# An antibody Fv against an antibiotic biosynthesis monooxygenase

The starting design is an antibody Fv set against a patch of helix, strand and loop on an antibiotic biosynthesis monooxygenase from Alphaproteobacteria. All structures and outcomes here are model predictions, not experimental results.

Target: MIIVNGKIETGTAEDIERVSAALRARMERTRQEPGCIDYSFAIEVGAPNVMHVLEKWESEDALNTHLQVPDEAFSQAIATANVKSASIIAYTATGERVLR

Starting design: VH: QVQLTESGPGLVAPSQSLSITCTVSGFSLTDDFVHWVRQPPGKGLEWLVVILQIDKAYYNSALKSRLSISKDNSKSQVFLKMNSLQTDDTAMYYCARLNTMQYWGQGTTLTVSS VL: DIELTQSPATLSVTPGDSVSLSCRASQSVRSKLHWYQQKSHESPRLLIKYASELASGIPSRFSGSGSGTDFTLSINSVETEDFGMYFCQQALYTRLTFGGGTKLEIK

Modelled complex:
Amino acid sequence: MIIVNGKIETGTAEDIERVSAALRARMERTRQEPGCIDYSFAIEVGAPNVMHVLEKWESEDALNTHLQVPDEAFSQAIATANVKSASIIAYTATGERVLR
Amino acid sequence: QVQLTESGPGLVAPSQSLSITCTVSGFSLTDDFVHWVRQPPGKGLEWLVVILQIDKAYYNSALKSRLSISKDNSKSQVFLKMNSLQTDDTAMYYCARLNTMQYWGQGTTLTVSS
Amino acid sequence: DIELTQSPATLSVTPGDSVSLSCRASQSVRSKLHWYQQKSHESPRLLIKYASELASGIPSRFSGSGSGTDFTLSINSVETEDFGMYFCQQALYTRLTFGGGTKLEIK
């Protein structure tokens, strides 16, 4: 299982709000991709110009396949979000356990 | 409007090959992916294969050695080939869009009979 | 591959009854489970997506619940148009699977 954590900082909170429809559309499409377990965007509490992406993929093949799929509508929308920094990192998980 | 339409030979002899086509409209094969699903008479649904937006496919493990899938994005067509047909391959063959299969074709019947 | 076991195979009811249909997965499919209705000579129709989300245009008498390995489709006050086949489908893994189906028929 692959976990992806991303942290994305925009210029302002309005930059994220402006692209929220594209973010919702991205989540809906990506959640249908083979091997996508979870795909979510979240706003950081106390930093409304900072969002996180959390992804879970069945395998590295599923993630690599996703990365090859073009999404021009999403790319064009994100180009208007005034992104100042982005860090997106994948981790290989050997297991999970339920804590609650 | 999203539409999918299957077409095929109807009747095929045992040991021959099936070739069936799914023609799509209302979406692009570069944006969305298409599944093939079959249903033997009076039986349940069996997933066969998916072809992705990129040139990649995932096959039903039990049928993988007999199946191949391809597409022509410019013609909006998906092609399924199945080799070494037997009478138990007699079924209705459907194509469907995406993993939450809201849009299905009407199906095409294949009969495998000597 | 993931096996989906539906029970019962056949369920005979009178219109107005409320019913529950079961789908059990051989391993966790999380919430990536969808339900379909199929009437005679028709293509399948999506009812429930992601275990519990009602598909567009589906009457509110249909509902879904469950996660992991155990899932339920419920029909509150069955109507005559509801008779037919019901299938569950997992979509978590790269290879999809369907359950064997439950036939809902008039008693």
């Amino acid at each position: 299982m692959i976990i992806v954590n991303g942290k994305i900082e925009t210029g302002t909170a309005e930059d994220i709000e402006r692209v929220s429809a594209a973010l919702r559309a991205r989540m809906e499409r990506t959640r249908q991709e083979p091997g996508c377990i979870d795909y979510s965007f979240a706003i950081e509490v106390g930093a409304p110009n900072v969002m996180h992406v959390l992804e879970k993929w069945e395998s590295e093949d599923a993630l690599n396949t996703h990365l090859q799929v073009p999404d021009e509508a999403f790319s064009q929308a994100i180009a208007t979000a005034n992104v100042k920094s982005a860090s997106i990192i994948a981790y290989t998980a050997t297991g999970e356990r339920v804590l609650r | 409007q999203v539409q999918l339409t299957e077409s095929g030979p109807g009747l095929v002899a045992p040991s021959q090959s099936l070739s069936i086509t799914c023609t799509v409209s209302g979406f692009s094969l570069t944006d969305d992916f298409v599944h093939w699903v079959r249903q033997p008479p009076g039986k349940g649904l069996e997933w066969l294969v998916v072809i992705l937006q990129i040139d990649k496919a995932y096959y039903n493990s039990a049928l993988k050695s007999r199946l191949s899938i391809s597409k022509d994005n410019s013609k909006s067509q998906v092609f399924l080939k199945m080799n070494s047909l037997q009478t138990d391959d007699t079924a209705m063959y459907y194509c469907a869009r995406l993993n939450t299969m809201q849009y299905w074709g009407q199906g095409t019947t294949l009969t495998v009979s000597s | 591959d993931i096996e989906l076991t539906q029970s019962p195979a056949t369920l005979s009811v009178t219109p107005g009854d409320s019913v529950s249909l079961s789908c059990r997965a051989s391993q966790s499919v999380r919430s990536k489970l969808h339900w379909y209705q199929q009437k005679s000579h028709e293509s399948p129709r999506l009812l429930i997506k992601y275990a519990s989300e009602l598909a567009s245009g589906i009457p509110s008498r249909f509902s879904g619940s469950g996660s992991g390995t155990d899932f339920t489709l419920s029909i509150n006050s069955v109507e005559t148009e509801d008779f037919g086949m019901y299938f569950c489908q997992q979509a978590l893994y790269t290879r999809l699977t369907f359950g064997g189906g439950t036939k809902l028929e008039i008693k």

Binder residues carry H: (heavy) or L: (light) and are numbered sequentially along each chain. Unprefixed residues belong to the target.

CDR-H3 gathers around Q32, while H:F33, H:L52, H:Y58 and L:T94 surround P34. CDR-H2 also reaches the helical face around T65, where H:K56 forms a salt bridge with D61. The light chain covers I37 and E58. Each design is compared with the baseline, the best design so far.

## 1. H:100

The mutation is T to Q at position H:100 in CDR-H3, where threonine hydrogen-bonds to Q32 and rests against it. Predictions suggest this leaves the binder about as potent as the baseline, which stays.

Glutamine only grazes Q32, and neighboring contacts with Q32 loosen, while L:T94 gains a hydrogen bond to E58. The threonine's contacts appear dispensable.

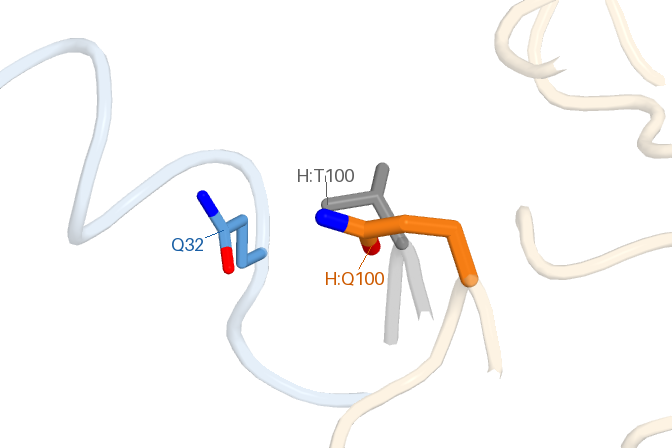
T to Q at H:100 beside Q32, with the old side chain gray, the new one orange and target residues blue. The close-ups each come from a single predicted structure, whose polar contacts are dashed; a bond that most other predictions lack is treated as absent in the text.

## 2. H:33, L:91 and L:94

The mutations are F to V at H:33 (CDR-H1), and A to S at L:91 and T to S at L:94 (CDR-L3). The phenylalanine lies against Q32, E33 and P34, and the alanine makes no lasting contact. The threonine touches P34 and bonds to E58 through its backbone. Binding is expected to increase, and all three mutations carry forward.

H:V33 touches only P34, which H:V50 now also reaches. L:S94 adds a hydrogen bond to E58, L:R30 gains a salt bridge with D38, and L:S91 stays out of contact. Smaller side chains may let the loops settle around P34, but no single mutation can be credited.

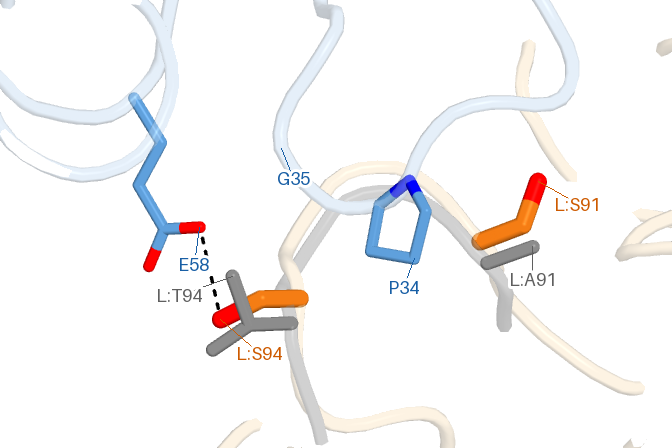
T to S at L:94 and A to S at L:91, with P34, G35 and E58.

## 3. H:54, H:58 and L:94

This design has I to V at H:54 and Y to E at H:58, both in CDR-H2, plus S to I at L:94. The isoleucine covers T65, Q68 and V69, the tyrosine touches P34 and hydrogen-bonds to D61, and the serine bonds to E58. The computed result is much weaker binding.

H:V54 reaches only Q68, H:E58 puts negative charge near D61, and L:I94 lacks a hydroxyl for E58. Each could contribute.

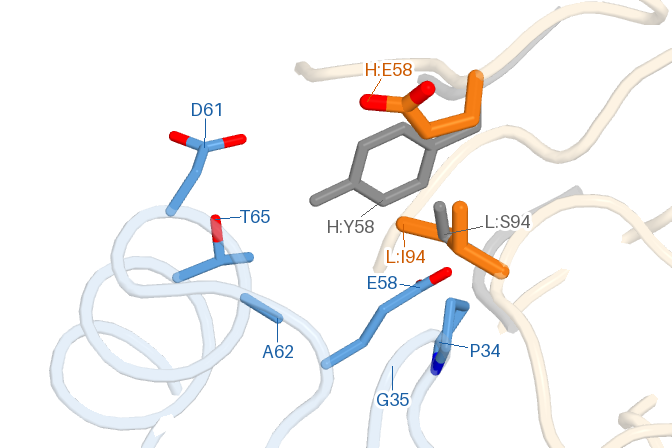
S to I at L:94 and Y to E at H:58, with P34, E58, D61 and nearby target residues.

## 4. H:52

The mutation is L to W at position H:52 in CDR-H2, where leucine touches only P34. This variant is predicted to bind more tightly and becomes the baseline.

Tryptophan spans E33, P34, T65, H66 and V69. Its broad ring probably fills space between the target's loop and helix that leucine leaves open, outweighing a lost hydrogen bond from H:K56 to T65.

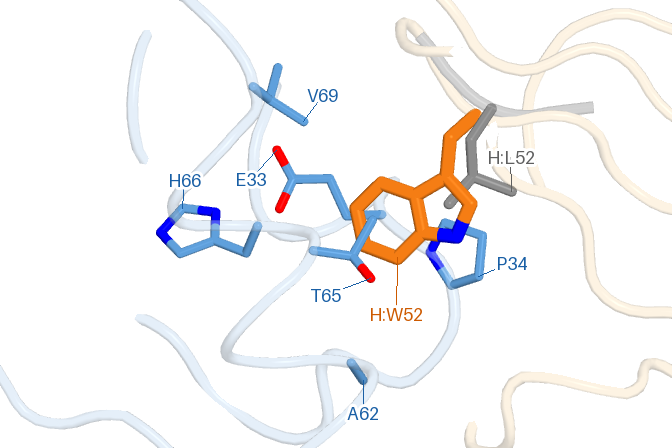
L to W at H:52, among E33, P34, A62, T65, H66 and V69.

## 5. H:34, H:58 and H:98

The mutations are V to I at H:34 (CDR-H1), Y to V at H:58 and L to G at H:98 (CDR-H3). The valine has no stable target contact, the tyrosine meets P34, D61 and the A62 backbone, and the leucine leans on Q32. Computationally, this binder compares very unfavorably with the baseline.

It cannot be placed reliably on the target, so contacts offer no explanation. Glycine might make CDR-H3 too flexible.

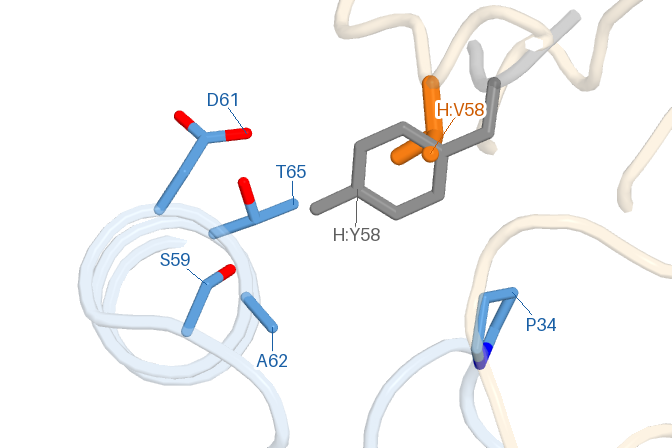
Y to V at H:58, with P34, S59, D61, A62 and T65.

## 6. H:58 and L:92

Y to V at H:58 now accompanies L to I at L:92 in CDR-L3. The tyrosine touches P34, D61 and A62, and the leucine rests on I37. Predictions indicate a more potent binder, and both mutations enter the baseline.

H:V58 makes no persistent contact, but H:K56 regains its bond to T65. L:I92 stays on I37, joined by L:K32 and L:Y93. Better coverage of this hydrophobic residue may explain the gain. The result also points to H:34 or H:98 as the trouble in design 5.

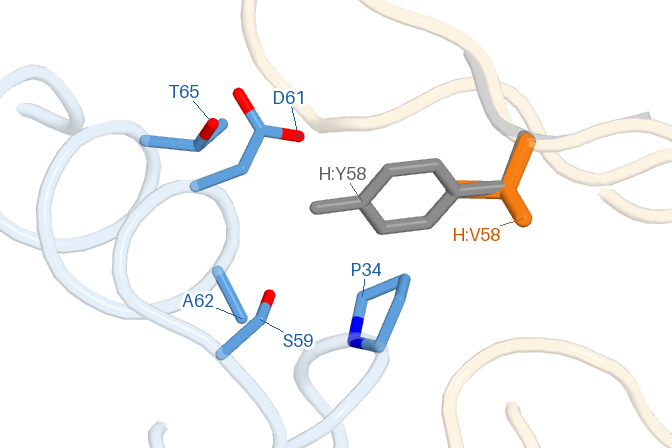
Y to V at H:58, shown against P34, D61, A62 and T65.

## 7. H:33, L:50 and L:94

The mutations are V to M at H:33, Y to S at L:50 (CDR-L2) and S to R at L:94. The valine touches P34, the tyrosine hydrogen-bonds to Q32, and the serine meets P34 and E58. Binding is expected to fall sharply.

L:R94 forms salt bridges with E58 and D61, but L:S50 loses Q32 and H:W52 loses E33 and H66. The longer methionine and arginine, both against P34, may crowd the center of the interface.

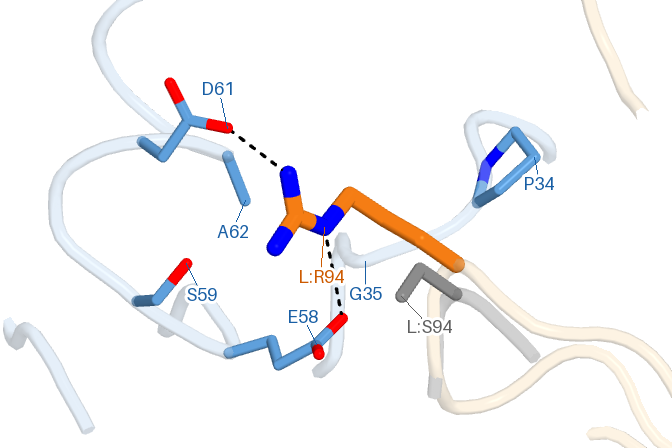
S to R at L:94, with P34, E58, D61 and A62.

## 8. H:33, H:98 and L:94

This design has V to Q at H:33, L to S at H:98 and S to N at L:94. The original residues contact P34, Q32, and both P34 and E58, respectively. The computation gives far weaker binding.

No dependable bound arrangement emerges. Replacing hydrophobic side chains with polar ones may be costly here, though there are no contacts to check.

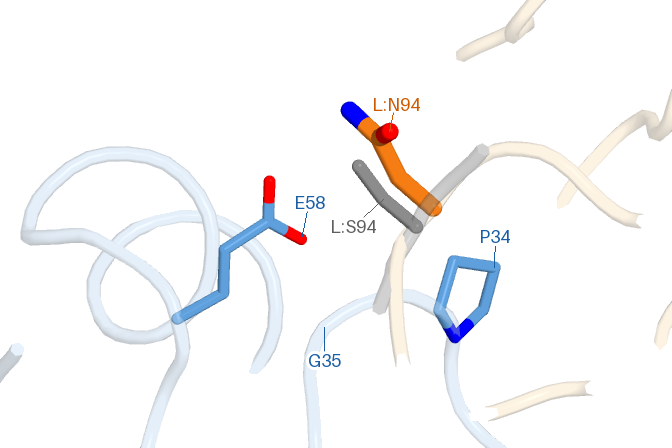
S to N at L:94, with P34, G35 and E58.

## 9. H:100, L:92 and L:94

The mutations are T to I at H:100, I to A at L:92 and S to D at L:94. The threonine bonds to Q32, the isoleucine covers I37, and the serine bonds to E58. This variant is predicted to bind much less tightly.

H:I100 keeps its backbone bond to Q32, L:A92 hardly reaches I37, and L:D94 sits near the like-charged E58. Since H:100 tolerates change in design 1, repulsion and lost packing in the light chain are the likelier causes.

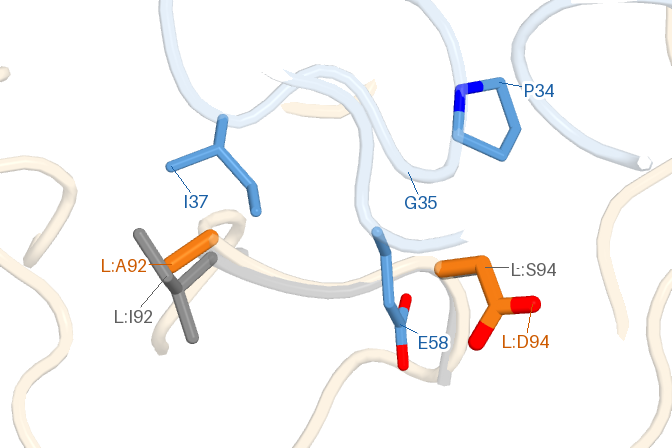
S to D at L:94 and I to A at L:92, with P34, G35, I37 and E58.

## 10. H:52 and H:98

W to Y at H:52 comes with L to N at H:98. The tryptophan spans the gap from P34 to H66, and the leucine touches Q32. In the model, this binder falls far behind the baseline.

H:N98 still touches Q32, but H:Y52 retains only P34 and T65. A single ring seems too small for the space, although the asparagine may share responsibility.

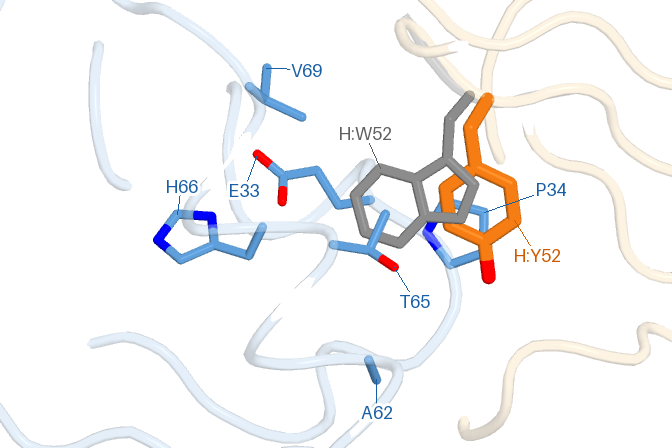
W to Y at H:52, among E33, P34, T65, H66 and V69.

## 11. H:33, H:54 and H:99

The mutations are V to F at H:33, I to S at H:54 and N to V at H:99 (CDR-H3). The valine touches P34, the isoleucine covers T65, Q68 and V69, and the asparagine hydrogen-bonds with Q32. Predictions suggest a far less potent binder.

H:S54 scarcely meets the helix, and H:V99 loses the bond to the Q32 backbone. H:F33 reaches E33 while H:W52 loses E33, H66 and V69, so the two rings may compete for room.

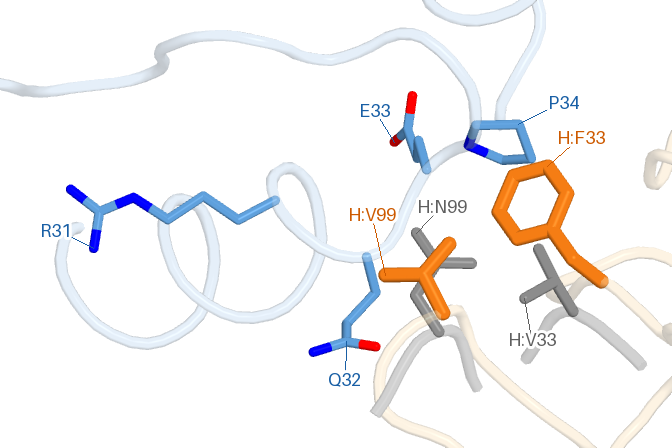
N to V at H:99 and V to F at H:33, with R31, Q32, E33 and P34.

## 12. H:54, H:56 and L:32

This design has I to L at H:54, K to P at H:56 (CDR-H2) and K to D at L:32 (CDR-L1). The isoleucine lies on T65, Q68 and V69. H:K56 engages D61 and T65, and L:K32 bonds to the backbone of C36 and I37. Binding is expected to drop steeply.

The model finds no convincing placement. Neither proline nor aspartate can supply a lysine's positive charge or side-chain hydrogen-bond donors, which is one possible reason.

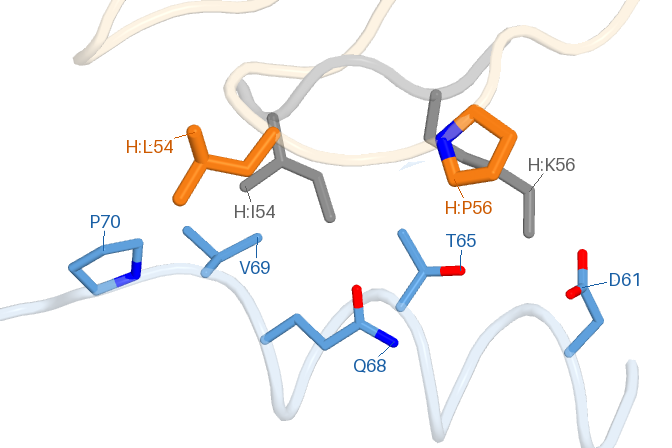
I to L at H:54 and K to P at H:56, laid onto the earlier design's pose beside D61, T65, Q68 and V69.

## 13. H:52, H:99 and L:94

The mutations are W to H at H:52, N to D at H:99 and S to R at L:94. The tryptophan bridges loop and helix, the asparagine bonds with Q32, and the serine bonds to E58. Computed binding is much weaker.

H:H52 keeps only P34 and T65, and H:D99 all but leaves Q32. L:R94 again pairs with E58, apparently without offsetting those losses.

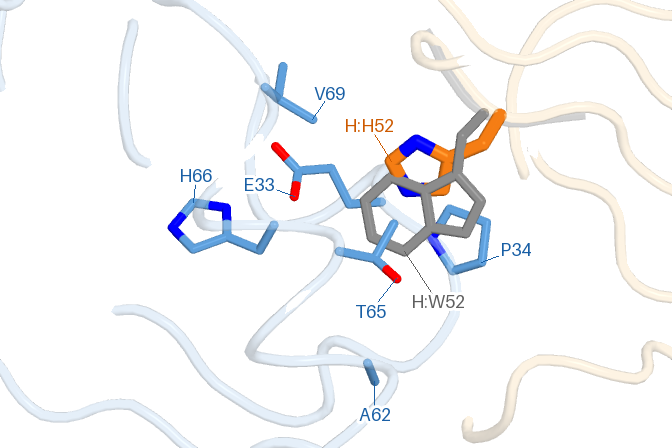
W to H at H:52, among E33, P34, T65, H66 and V69.

## 14. L:93

The mutation is Y to D at position L:93 in CDR-L3, where tyrosine lies against I37 and E58. This variant is predicted to bind less tightly than the baseline.

Aspartate loses I37 and brings its negative charge up against E58. Both lost packing and repulsion probably count.

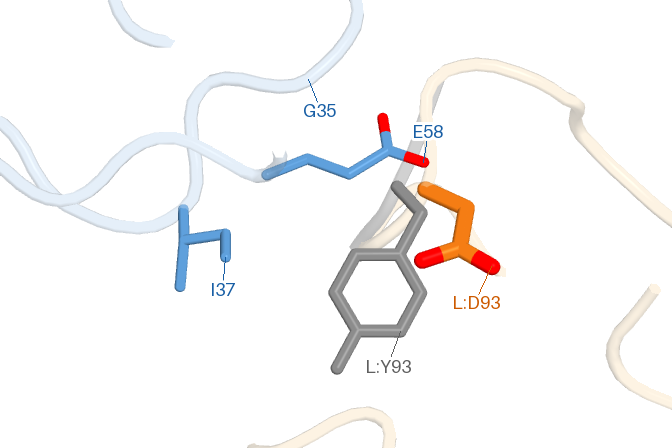
Y to D at L:93, with G35, I37 and E58.

## 15. H:98 and H:100

L to Y at H:98 comes with T to R at H:100. The leucine rests on Q32, and the threonine hydrogen-bonds to it. Computationally, this binder performs comparably to the baseline, which stays.

H:Y98 keeps the Q32 contact, while H:R100 only brushes it. H:Q53 gains a hydrogen bond to E33 as H:N99 loses one to Q32, so gains and losses may cancel.

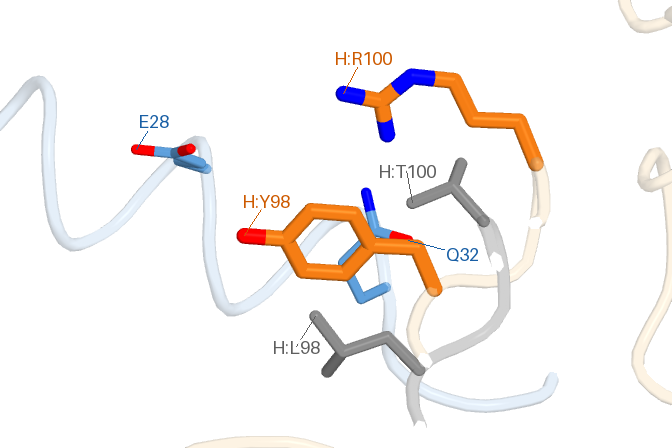
L to Y at H:98 and T to R at H:100, with E28 and Q32.

## 16. H:53

The mutation is Q to G at position H:53 in CDR-H2, where glutamine touches V69. Predictions indicate a much less potent binder.

Glycine hardly meets V69, and the neighboring H:W52 loses E33, H66 and V69. Glycine probably loosens the loop that holds the tryptophan in place.

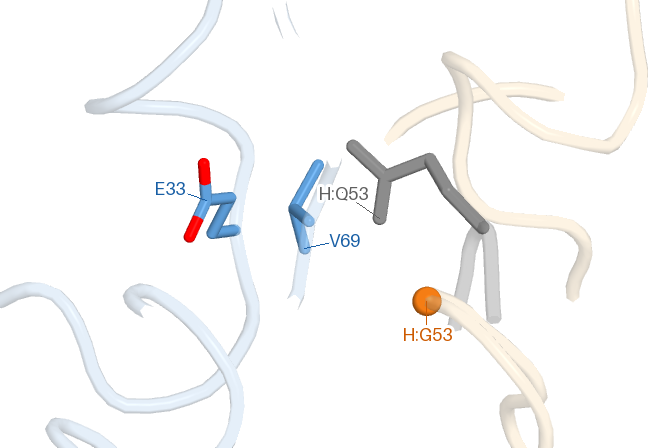
Q to G at H:53, with E33 and V69.

## The resulting design

The best overall is design 6, which combines the mutations of designs 2, 4 and 6. It is predicted to bind far better than the start, with a confidently modelled interface.

Final design: VH: QVQLTESGPGLVAPSQSLSITCTVSGFSLTDDVVHWVRQPPGKGLEWLVVIWQIDKAVYNSALKSRLSISKDNSKSQVFLKMNSLQTDDTAMYYCARLNTMQYWGQGTTLTVSS VL: DIELTQSPATLSVTPGDSVSLSCRASQSVRSKLHWYQQKSHESPRLLIKYASELASGIPSRFSGSGSGTDFTLSINSVETEDFGMYFCQQSIYSRLTFGGGTKLEIK

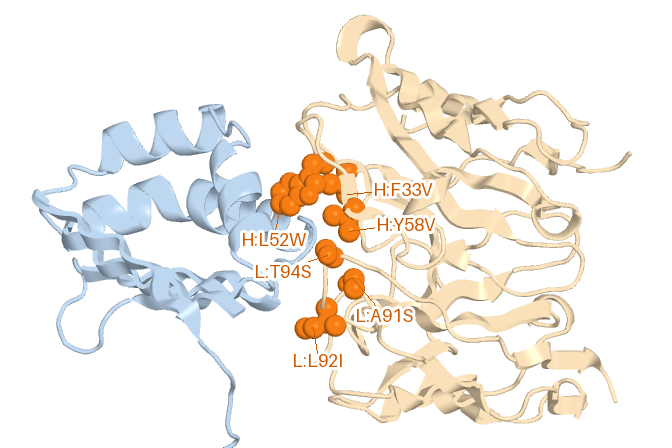
The final complex, with the target pale blue, the binder pale orange and side chains that differ from the start as orange spheres.

## What the target wants

The predictions favor tryptophan at H:52, filling the space between P34 and the T65 to V69 stretch, with glutamine beside it at H:53. They also favor tyrosine over aspartate at L:93, against I37 and E58. Single mutations support these three choices.

Combined mutations suggest compact residues around P34 (H:V33 and L:S94), hydrophobic bulk at H:54 and L:92, and lysines at H:56 and L:32 for D61 and the target backbone. Q32 appears best served by H:N99, L:Y50 and a large residue at H:98. H:100 tolerates change, and H:58 needs no direct contact.

The predictions disfavor acidic side chains near E58 or D61, smaller rings at H:52 and glycine at H:53. Added salt bridges at L:94 do not rescue designs in which H:52 loses its reach.